The starting design was a 70-residue helical minibinder directed against a Nif11 domain-containing protein from Gimesia.

Target sequence: MTEKSPDDYREPLSSEAIAALSEEVAELVESCRGIFDQDELAGVDHYLNHNEPEMAFEGLLIDLINANRVPDSFDSDQWKRIAQTAGLPAGGVFDEDIWNKFCIWLEEKQ

Starting binder sequence: MREVFELAFEFLDVLDAFFENPDDEEIKEAIREFMKRIKKANERLLRKLAEKYSERSEWLKEEFEKVLSQ

Predicted starting complex, target first:
Amino acid sequence: MTEKSPDDYREPLSSEAIAALSEEVAELVESCRGIFDQDELAGVDHYLNHNEPEMAFEGLLIDLINANRVPDSFDSDQWKRIAQTAGLPAGGVFDEDIWNKFCIWLEEKQ
Amino acid sequence: MREVFELAFEFLDVLDAFFENPDDEEIKEAIREFMKRIKKANERLLRKLAEKYSERSEWLKEEFEKVLSQ
């Protein structure tokens, strides 16, 4: 019988899923280059280069919420789907409450 | 830029160096210092890093366990 984790137990993403997530996150980073300067995105790019797209995406999302800005072609359903793929509803590594903050932030933008 | 976000990505650079030269004592000491700094700033993040990287090196596993037990 497997142990239960109170914070969530998630299976690691396959190599194919990580590659797909990395491509999607890179596209979102490109959409944000008009909002953030190169120094603000260098860390996100660094995580992508180290095969850490989940951490890259969480960092990007935190920056977007803090700046309170959206890219010109912001598709909230796309961002939510990617956040779910990155495991953020179970809690982010930088901010355990990031999913709730994101959902609230999206409601404020409507 | 957030301190924890920057600490974590610097740690990944030191890990790259470690995997290229696992017997280098200067690199090992850098890893120990980053683990302590990350734990102090965000212990949950250090636990997540330990879950991912402990299986790659017995030395890393032991060092993660030492820092997380303090």

All structures and binding effects described here came from computation, not measurement.

The binder met the target with its first and third helices. On helix 1, Phe5 lay among the target's Gly43, Val44, Tyr47, Gly59 and Phe94, while Phe9 and Leu12 followed the target helix bearing His46, Tyr47 and His50. The binder's Asp13 and Asp16 hydrogen-bonded to those histidines. On helix 3, Leu45 nestled against the target's Met55, Val93 and Phe94, flanked by the binder's basic Arg44, Lys48 and Lys52. Each new design was made from the best one so far, called the parent, and compared with it.

The first design carried D13E, and its predicted binding was on a par with the parent's. The binder's Asp13 had hydrogen-bonded to the target's His46, whereas the longer glutamate only grazed that ring. This particular bond therefore seemed dispensable, at least with an acidic side chain still in place. Asp13 was retained.

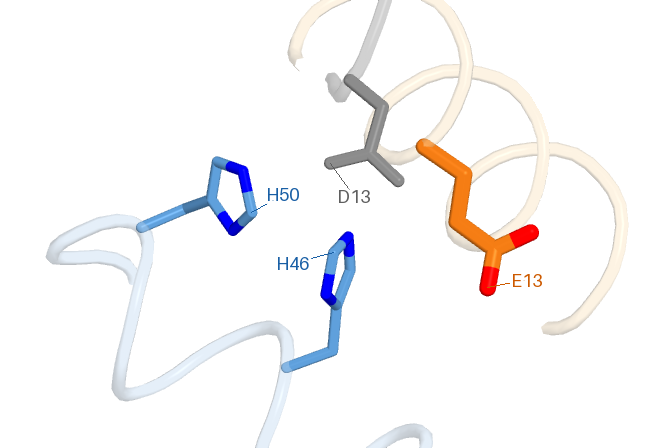
D13E is shown near the target's His46 and His50, with the old side chain in gray, the new one in orange and target residues in blue. Each close-up shows one of several predicted models, with close polar atoms joined by dashes; the text goes by what most predictions agree on, which may be fewer bonds.

Applied to the parent, M1N was neutral for predicted binding. Met1, at the binder's tip, had no persistent contact, and asparagine merely brushed the target's Phe94. Elsewhere, the binder's Arg44 gained a hydrogen bond to the backbone of the target's Val93, without evident benefit. The parent stayed as it was.

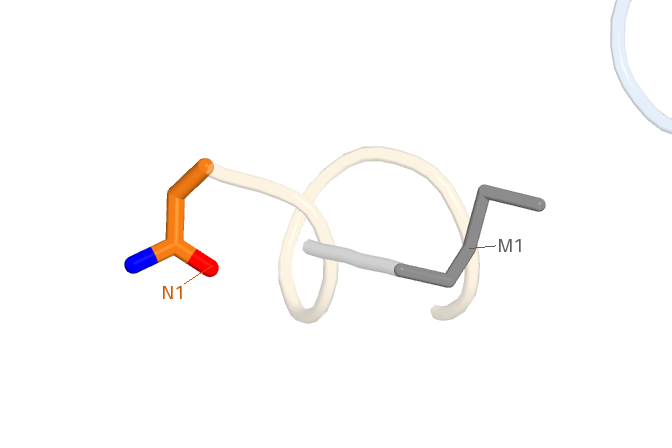
M1N is shown with the old binder laid onto the new pose and no target residue close enough to draw.

A8E made the binder less potent in the prediction and was discarded. The small Ala8 of helix 1 had rested against the target's Tyr47. With glutamate there, the complex could not be placed reliably, so the new contacts were unknown. A larger, charged group was plausibly a poor fit beside that aromatic ring.

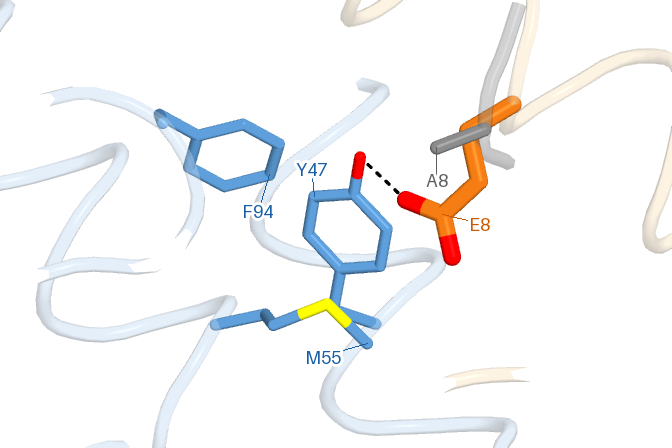
A8E is shown with the target's Tyr47, Met55 and Phe94.

With K48W, the modelled binder was no more or less sticky. Lys48 on helix 3 had touched the target's Val93 while sitting near the like charge of its Arg10. Tryptophan removed that charge and spread across the target's Arg10, Glu54 and Val93. The site evidently had room for a large ring, but filling it brought no net gain, and lysine stayed.

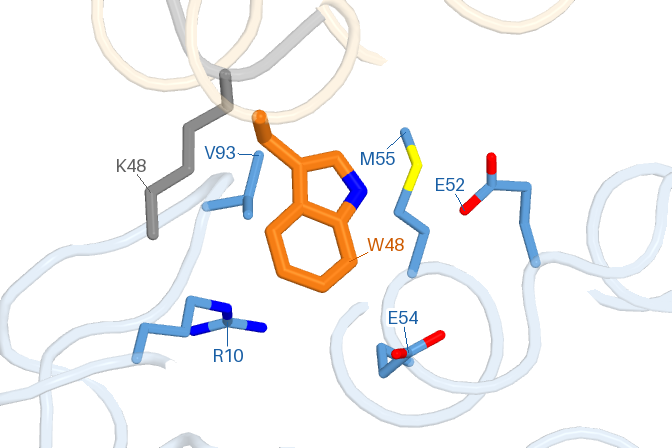
K48W is shown with the target's Arg10, Glu52, Glu54, Met55 and Val93.

When R2N was introduced, the computed verdict was no change. The binder's Arg2 had formed a salt bridge with the target's Asp63, and asparagine gave this up for a glancing contact with the target's Phe94. An ion pair at a helix end may be worth little, since water competes for both charges. The substitution was not kept.

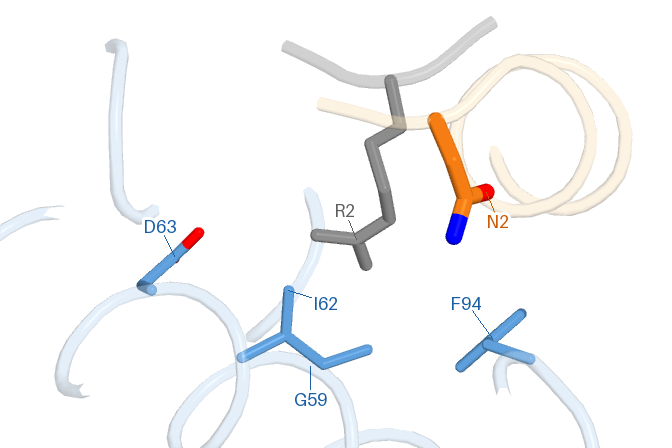
R2N is shown with the target's Gly59, Ile62, Asp63 and Phe94.

D13G and N42V were examined together, and the result was a predicted loss. The binder's Asp13 had hydrogen-bonded to the target's His46, and its loop residue Asn42 to the backbone of the target's Val93. No dependable pose emerged for the variant. Glycine tends to loosen helices and valine has no polar side chain, so either could have been responsible. Both were dropped.

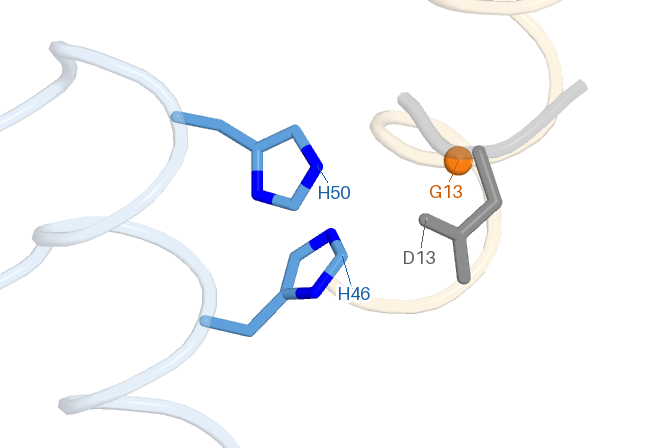
D13G, from the design that also carried N42V, is shown with the target's His46 and His50.

R44Y left predicted binding about where it was. The binder's Arg44 had paired with the target's Glu96 and hydrogen-bonded to the backbone of its Gly91. Tyrosine bonded to the Gly92 backbone instead and leaned on Val93 and Glu96. The binder also lost its Ala8 contact with Tyr47 and its Asn42 bond to Val93. The new interactions apparently balanced the losses, and arginine remained.

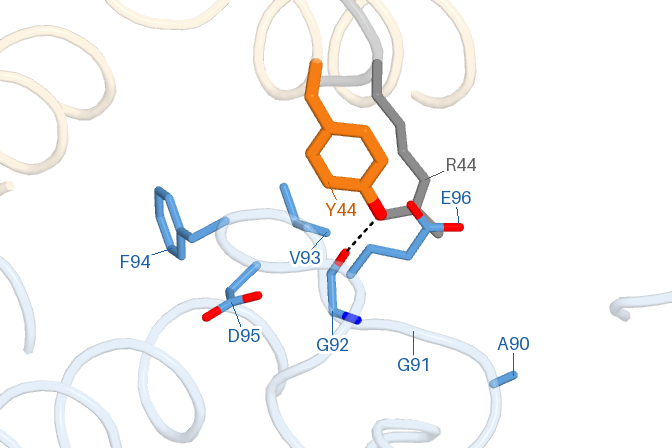
R44Y is shown beside the target's stretch from Ala90 to Glu96.

R2Y combined with A8D gave a binder expected to be less potent, and neither was kept. The binder's Arg2 had bridged to the target's Asp63, and Ala8 had touched its Tyr47, but the variant's position was too uncertain to assign contacts. The earlier results cast suspicion on the acid at position 8, although tyrosine at position 2 was never tested alone.

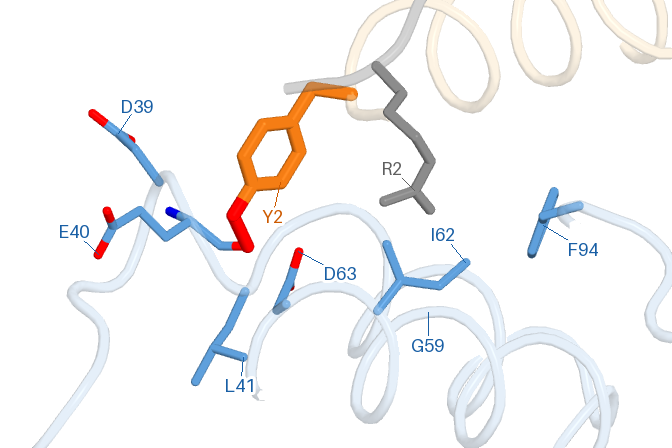
R2Y, from the design that also carried A8D, is shown with target residues including Gly59, Ile62, Asp63 and Phe94.

Together, V4M and F5R made the modelled binder far stickier, and this design became the parent. Methionine, like valine before it, lay against the target's Phe94. Arg5 gave up the phenylalanine's nonpolar contacts with the target's Gly43, Val44 and Tyr47, but kept those with Gly59 and Phe94 and the backbone hydrogen bond involving Tyr47. It added a bond to the Gly59 backbone and a salt bridge with Asp63. Nearby, the binder's Ala8 shifted from Tyr47 to Phe94, and Phe9 lost its hydrogen bond to Tyr47.

Arginine has a greasy stem and a charged tip, which plausibly suited a nonpolar patch with an acid at its edge. Neither substitution was tested alone, however, so the credit belonged to the pair.

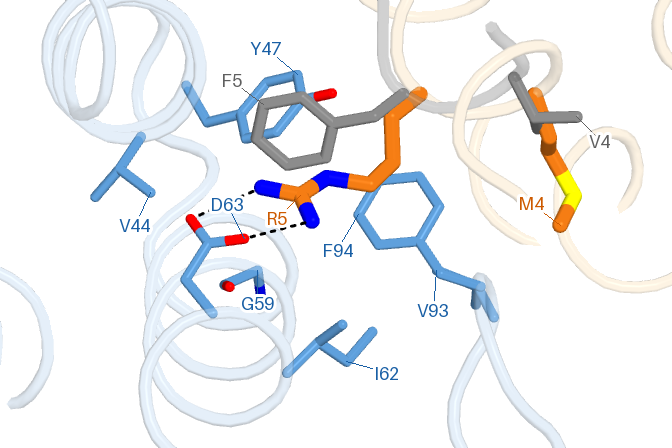
F5R and V4M are shown with target residues including Tyr47, Gly59, Asp63 and Phe94.

For D13P, the computed verdict was severe impairment, and the design was set aside. The binder's Asp13 had hydrogen-bonded to the target's His46, while the proline variant yielded no trustworthy pose. Proline lacks the backbone NH that a helix needs. Since glutamate had been tolerated without the His46 bond, distortion of helix 1 was the likelier cause.

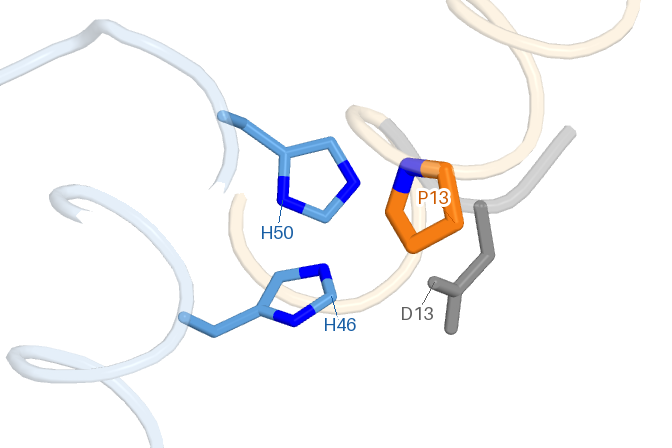
D13P is shown with the target's His46 and His50.

Testing F9M gave a loss in predicted binding, so Phe9 stayed. Both side chains lay against the target's Gly43 and His46, and the backbone hydrogen bond involving His46 survived. Elsewhere, the binder's Ala8 lost contact with the target's Phe94, Leu45 gained it, and Arg44 bonded to the target's Gly92 backbone. These contacts did not clearly explain the loss, though a flat, rigid ring may have fitted better than a flexible chain.

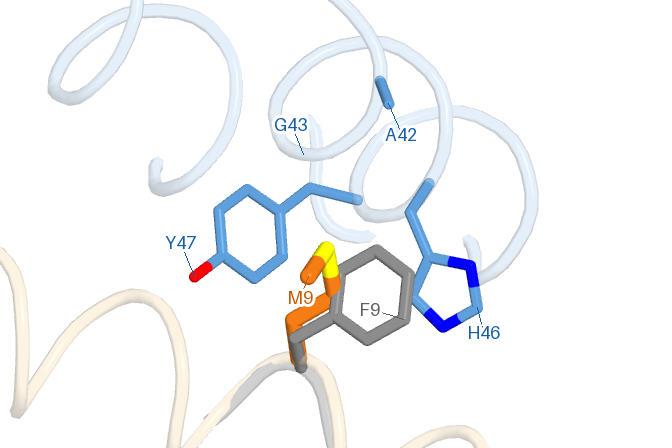
F9M is shown with the target's Ala42, Gly43, His46 and Tyr47.

L49A was neutral in the prediction and was not carried forward. Leu49 on helix 3 had only skimmed the target's Glu52 and Met55, and alanine made no lasting contact. The binder's Leu45 also lost touch with Met55. Position 49 thus appeared peripheral in this parent.

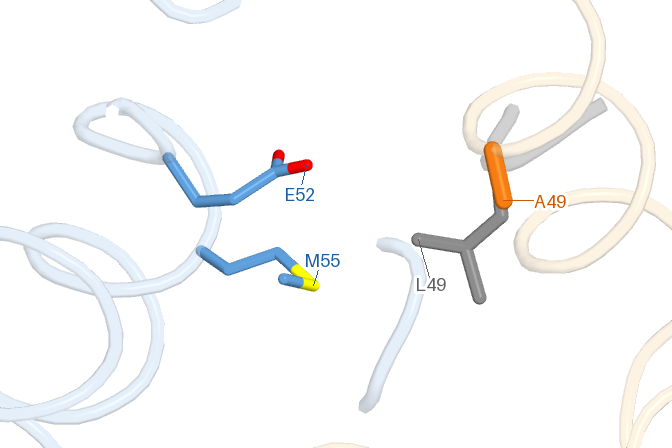
L49A is shown with the target's Glu52 and Met55.

D16Y lowered the binder's expected potency and was dropped. The binder's Asp16 had both touched and hydrogen-bonded to the target's His50, whereas tyrosine only touched it. The bonds from the binder's Asp13 to His46 and from Lys52 to the His50 backbone also disappeared. The bulky ring seemed to disturb a polar network that the short carboxylate had supported.

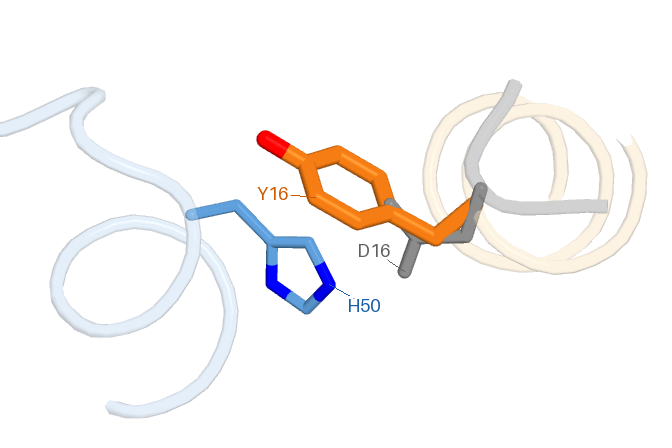
D16Y is shown with the target's His50.

K52R made the modelled binder stickier and gave the new parent. Lys52 on helix 3 had paired with the target's Glu52 and hydrogen-bonded to the backbones of its His50 and Asn51. Arginine kept the Glu52 and Asn51 interactions, added a salt bridge with Glu54 and reached the target's Ile18. The binder's Tyr53 took over bonding to the His50 backbone. The broad guanidinium group probably served the neighbouring glutamates better than lysine's compact amine could.

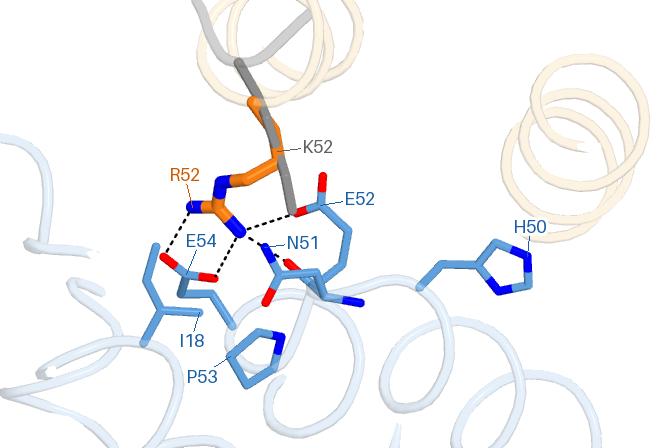
K52R is shown with target residues including Ile18, His50, Asn51, Glu52 and Glu54.

When F9M was introduced into this parent, the computed verdict was a large impairment, and Phe9 was again retained. Methionine kept the interactions with the target's His46 but touched Tyr47 in place of Gly43. The binder's Leu12 lost contact with His46, while Tyr53 gained a hydrogen bond to the target's Glu52. A loss in two backgrounds strengthened the inference that this site preferred the aromatic ring.

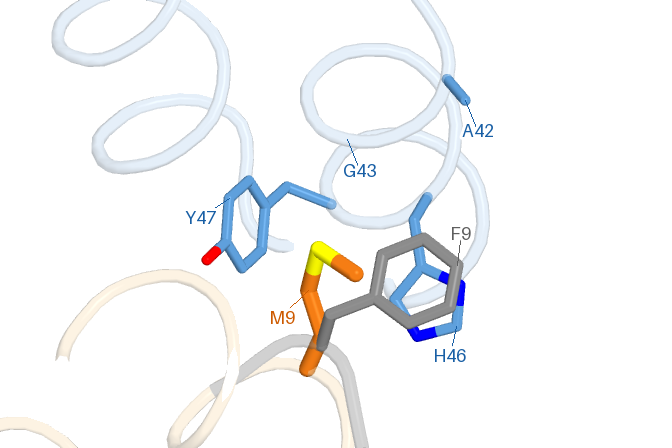
F9M is shown in the K52R background with the target's Ala42, Gly43, His46 and Tyr47.

The K48H variant showed a predicted gain and became the parent. By this stage, the binder's Lys48 formed salt bridges with the target's Glu52 and Glu54 and touched Glu54 and Val93. Histidine traded the bridges for a hydrogen bond to Glu52, kept the other contacts and added Met55. With the binder's Arg52 already pairing with both glutamates, a compact polar ring may have been more useful than another charge. Tryptophan had brought no gain here, though in a different parent.

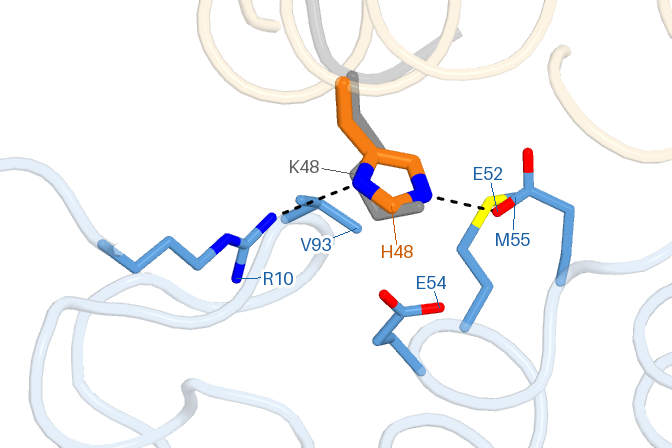
K48H is shown with the target's Arg10, Glu52, Glu54, Met55 and Val93.

M4W strongly disfavored predicted binding and was discarded. Tryptophan still lay against the target's Phe94, as methionine had. However, the binder's Met1 lost its contacts with the target's Ile62 and Asp95, and Arg5 no longer rested on Gly59. The large indole probably pushed the start of helix 1 out of position.

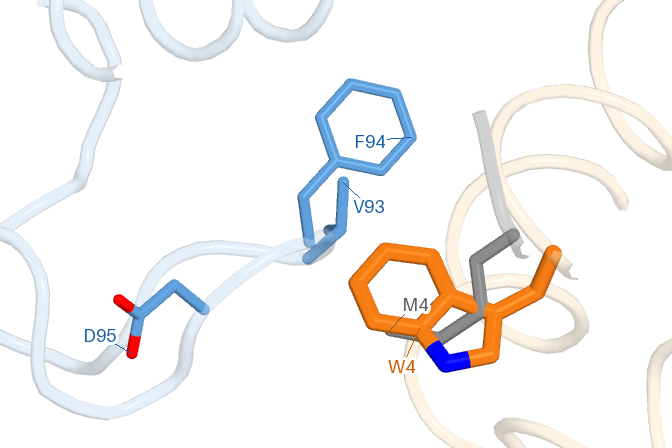
M4W is shown with the target's Val93, Phe94 and Asp95.

The best design overall therefore carried V4M, F5R, K48H and K52R. It was predicted to bind far better than the starting design, with a confidently modelled interface.

Final binder sequence: MREMRELAFEFLDVLDAFFENPDDEEIKEAIREFMKRIKKANERLLRHLAERYSERSEWLKEEFEKVLSQ

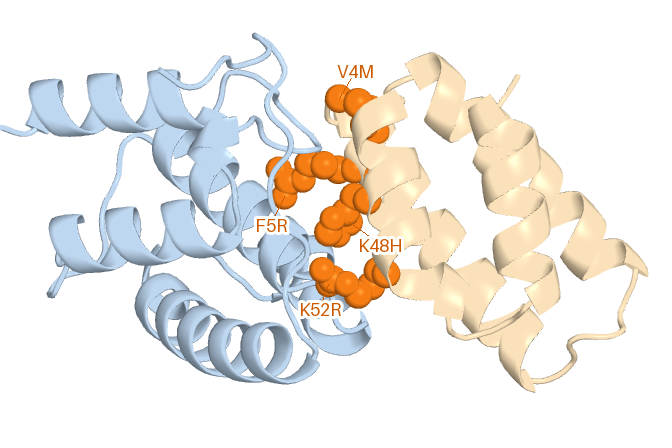
The final complex is shown with the target in pale blue, the binder in pale orange and the side chains that differ from the start as orange spheres.

On helix 1, the predictions favored Met4 and Arg5 as a pair, covering the target's Phe94 and reaching its Asp63. They also favored a small Ala8, an aromatic Phe9 against the target's Gly43 and His46, and a short, hydrogen-bonding Asp16 at its His50. On helix 3, they favored a compact polar His48 beside the target's Glu52 and Met55, with Arg52 spanning its Glu52 and Glu54. The binder's Leu12 and Leu45 supplied nonpolar contact throughout, but were never varied. Positions 1, 2, 44 and 49 tolerated the single substitutions tried, as did position 13 with glutamate.

The predictions argued against tryptophan at position 4, an acid at 8, methionine at 9, proline at 13 and tyrosine at 16. Overall, they favored an intact first helix, close-fitting nonpolar side chains, and arginines placed to reach the target's acids while their stems lay along its surface.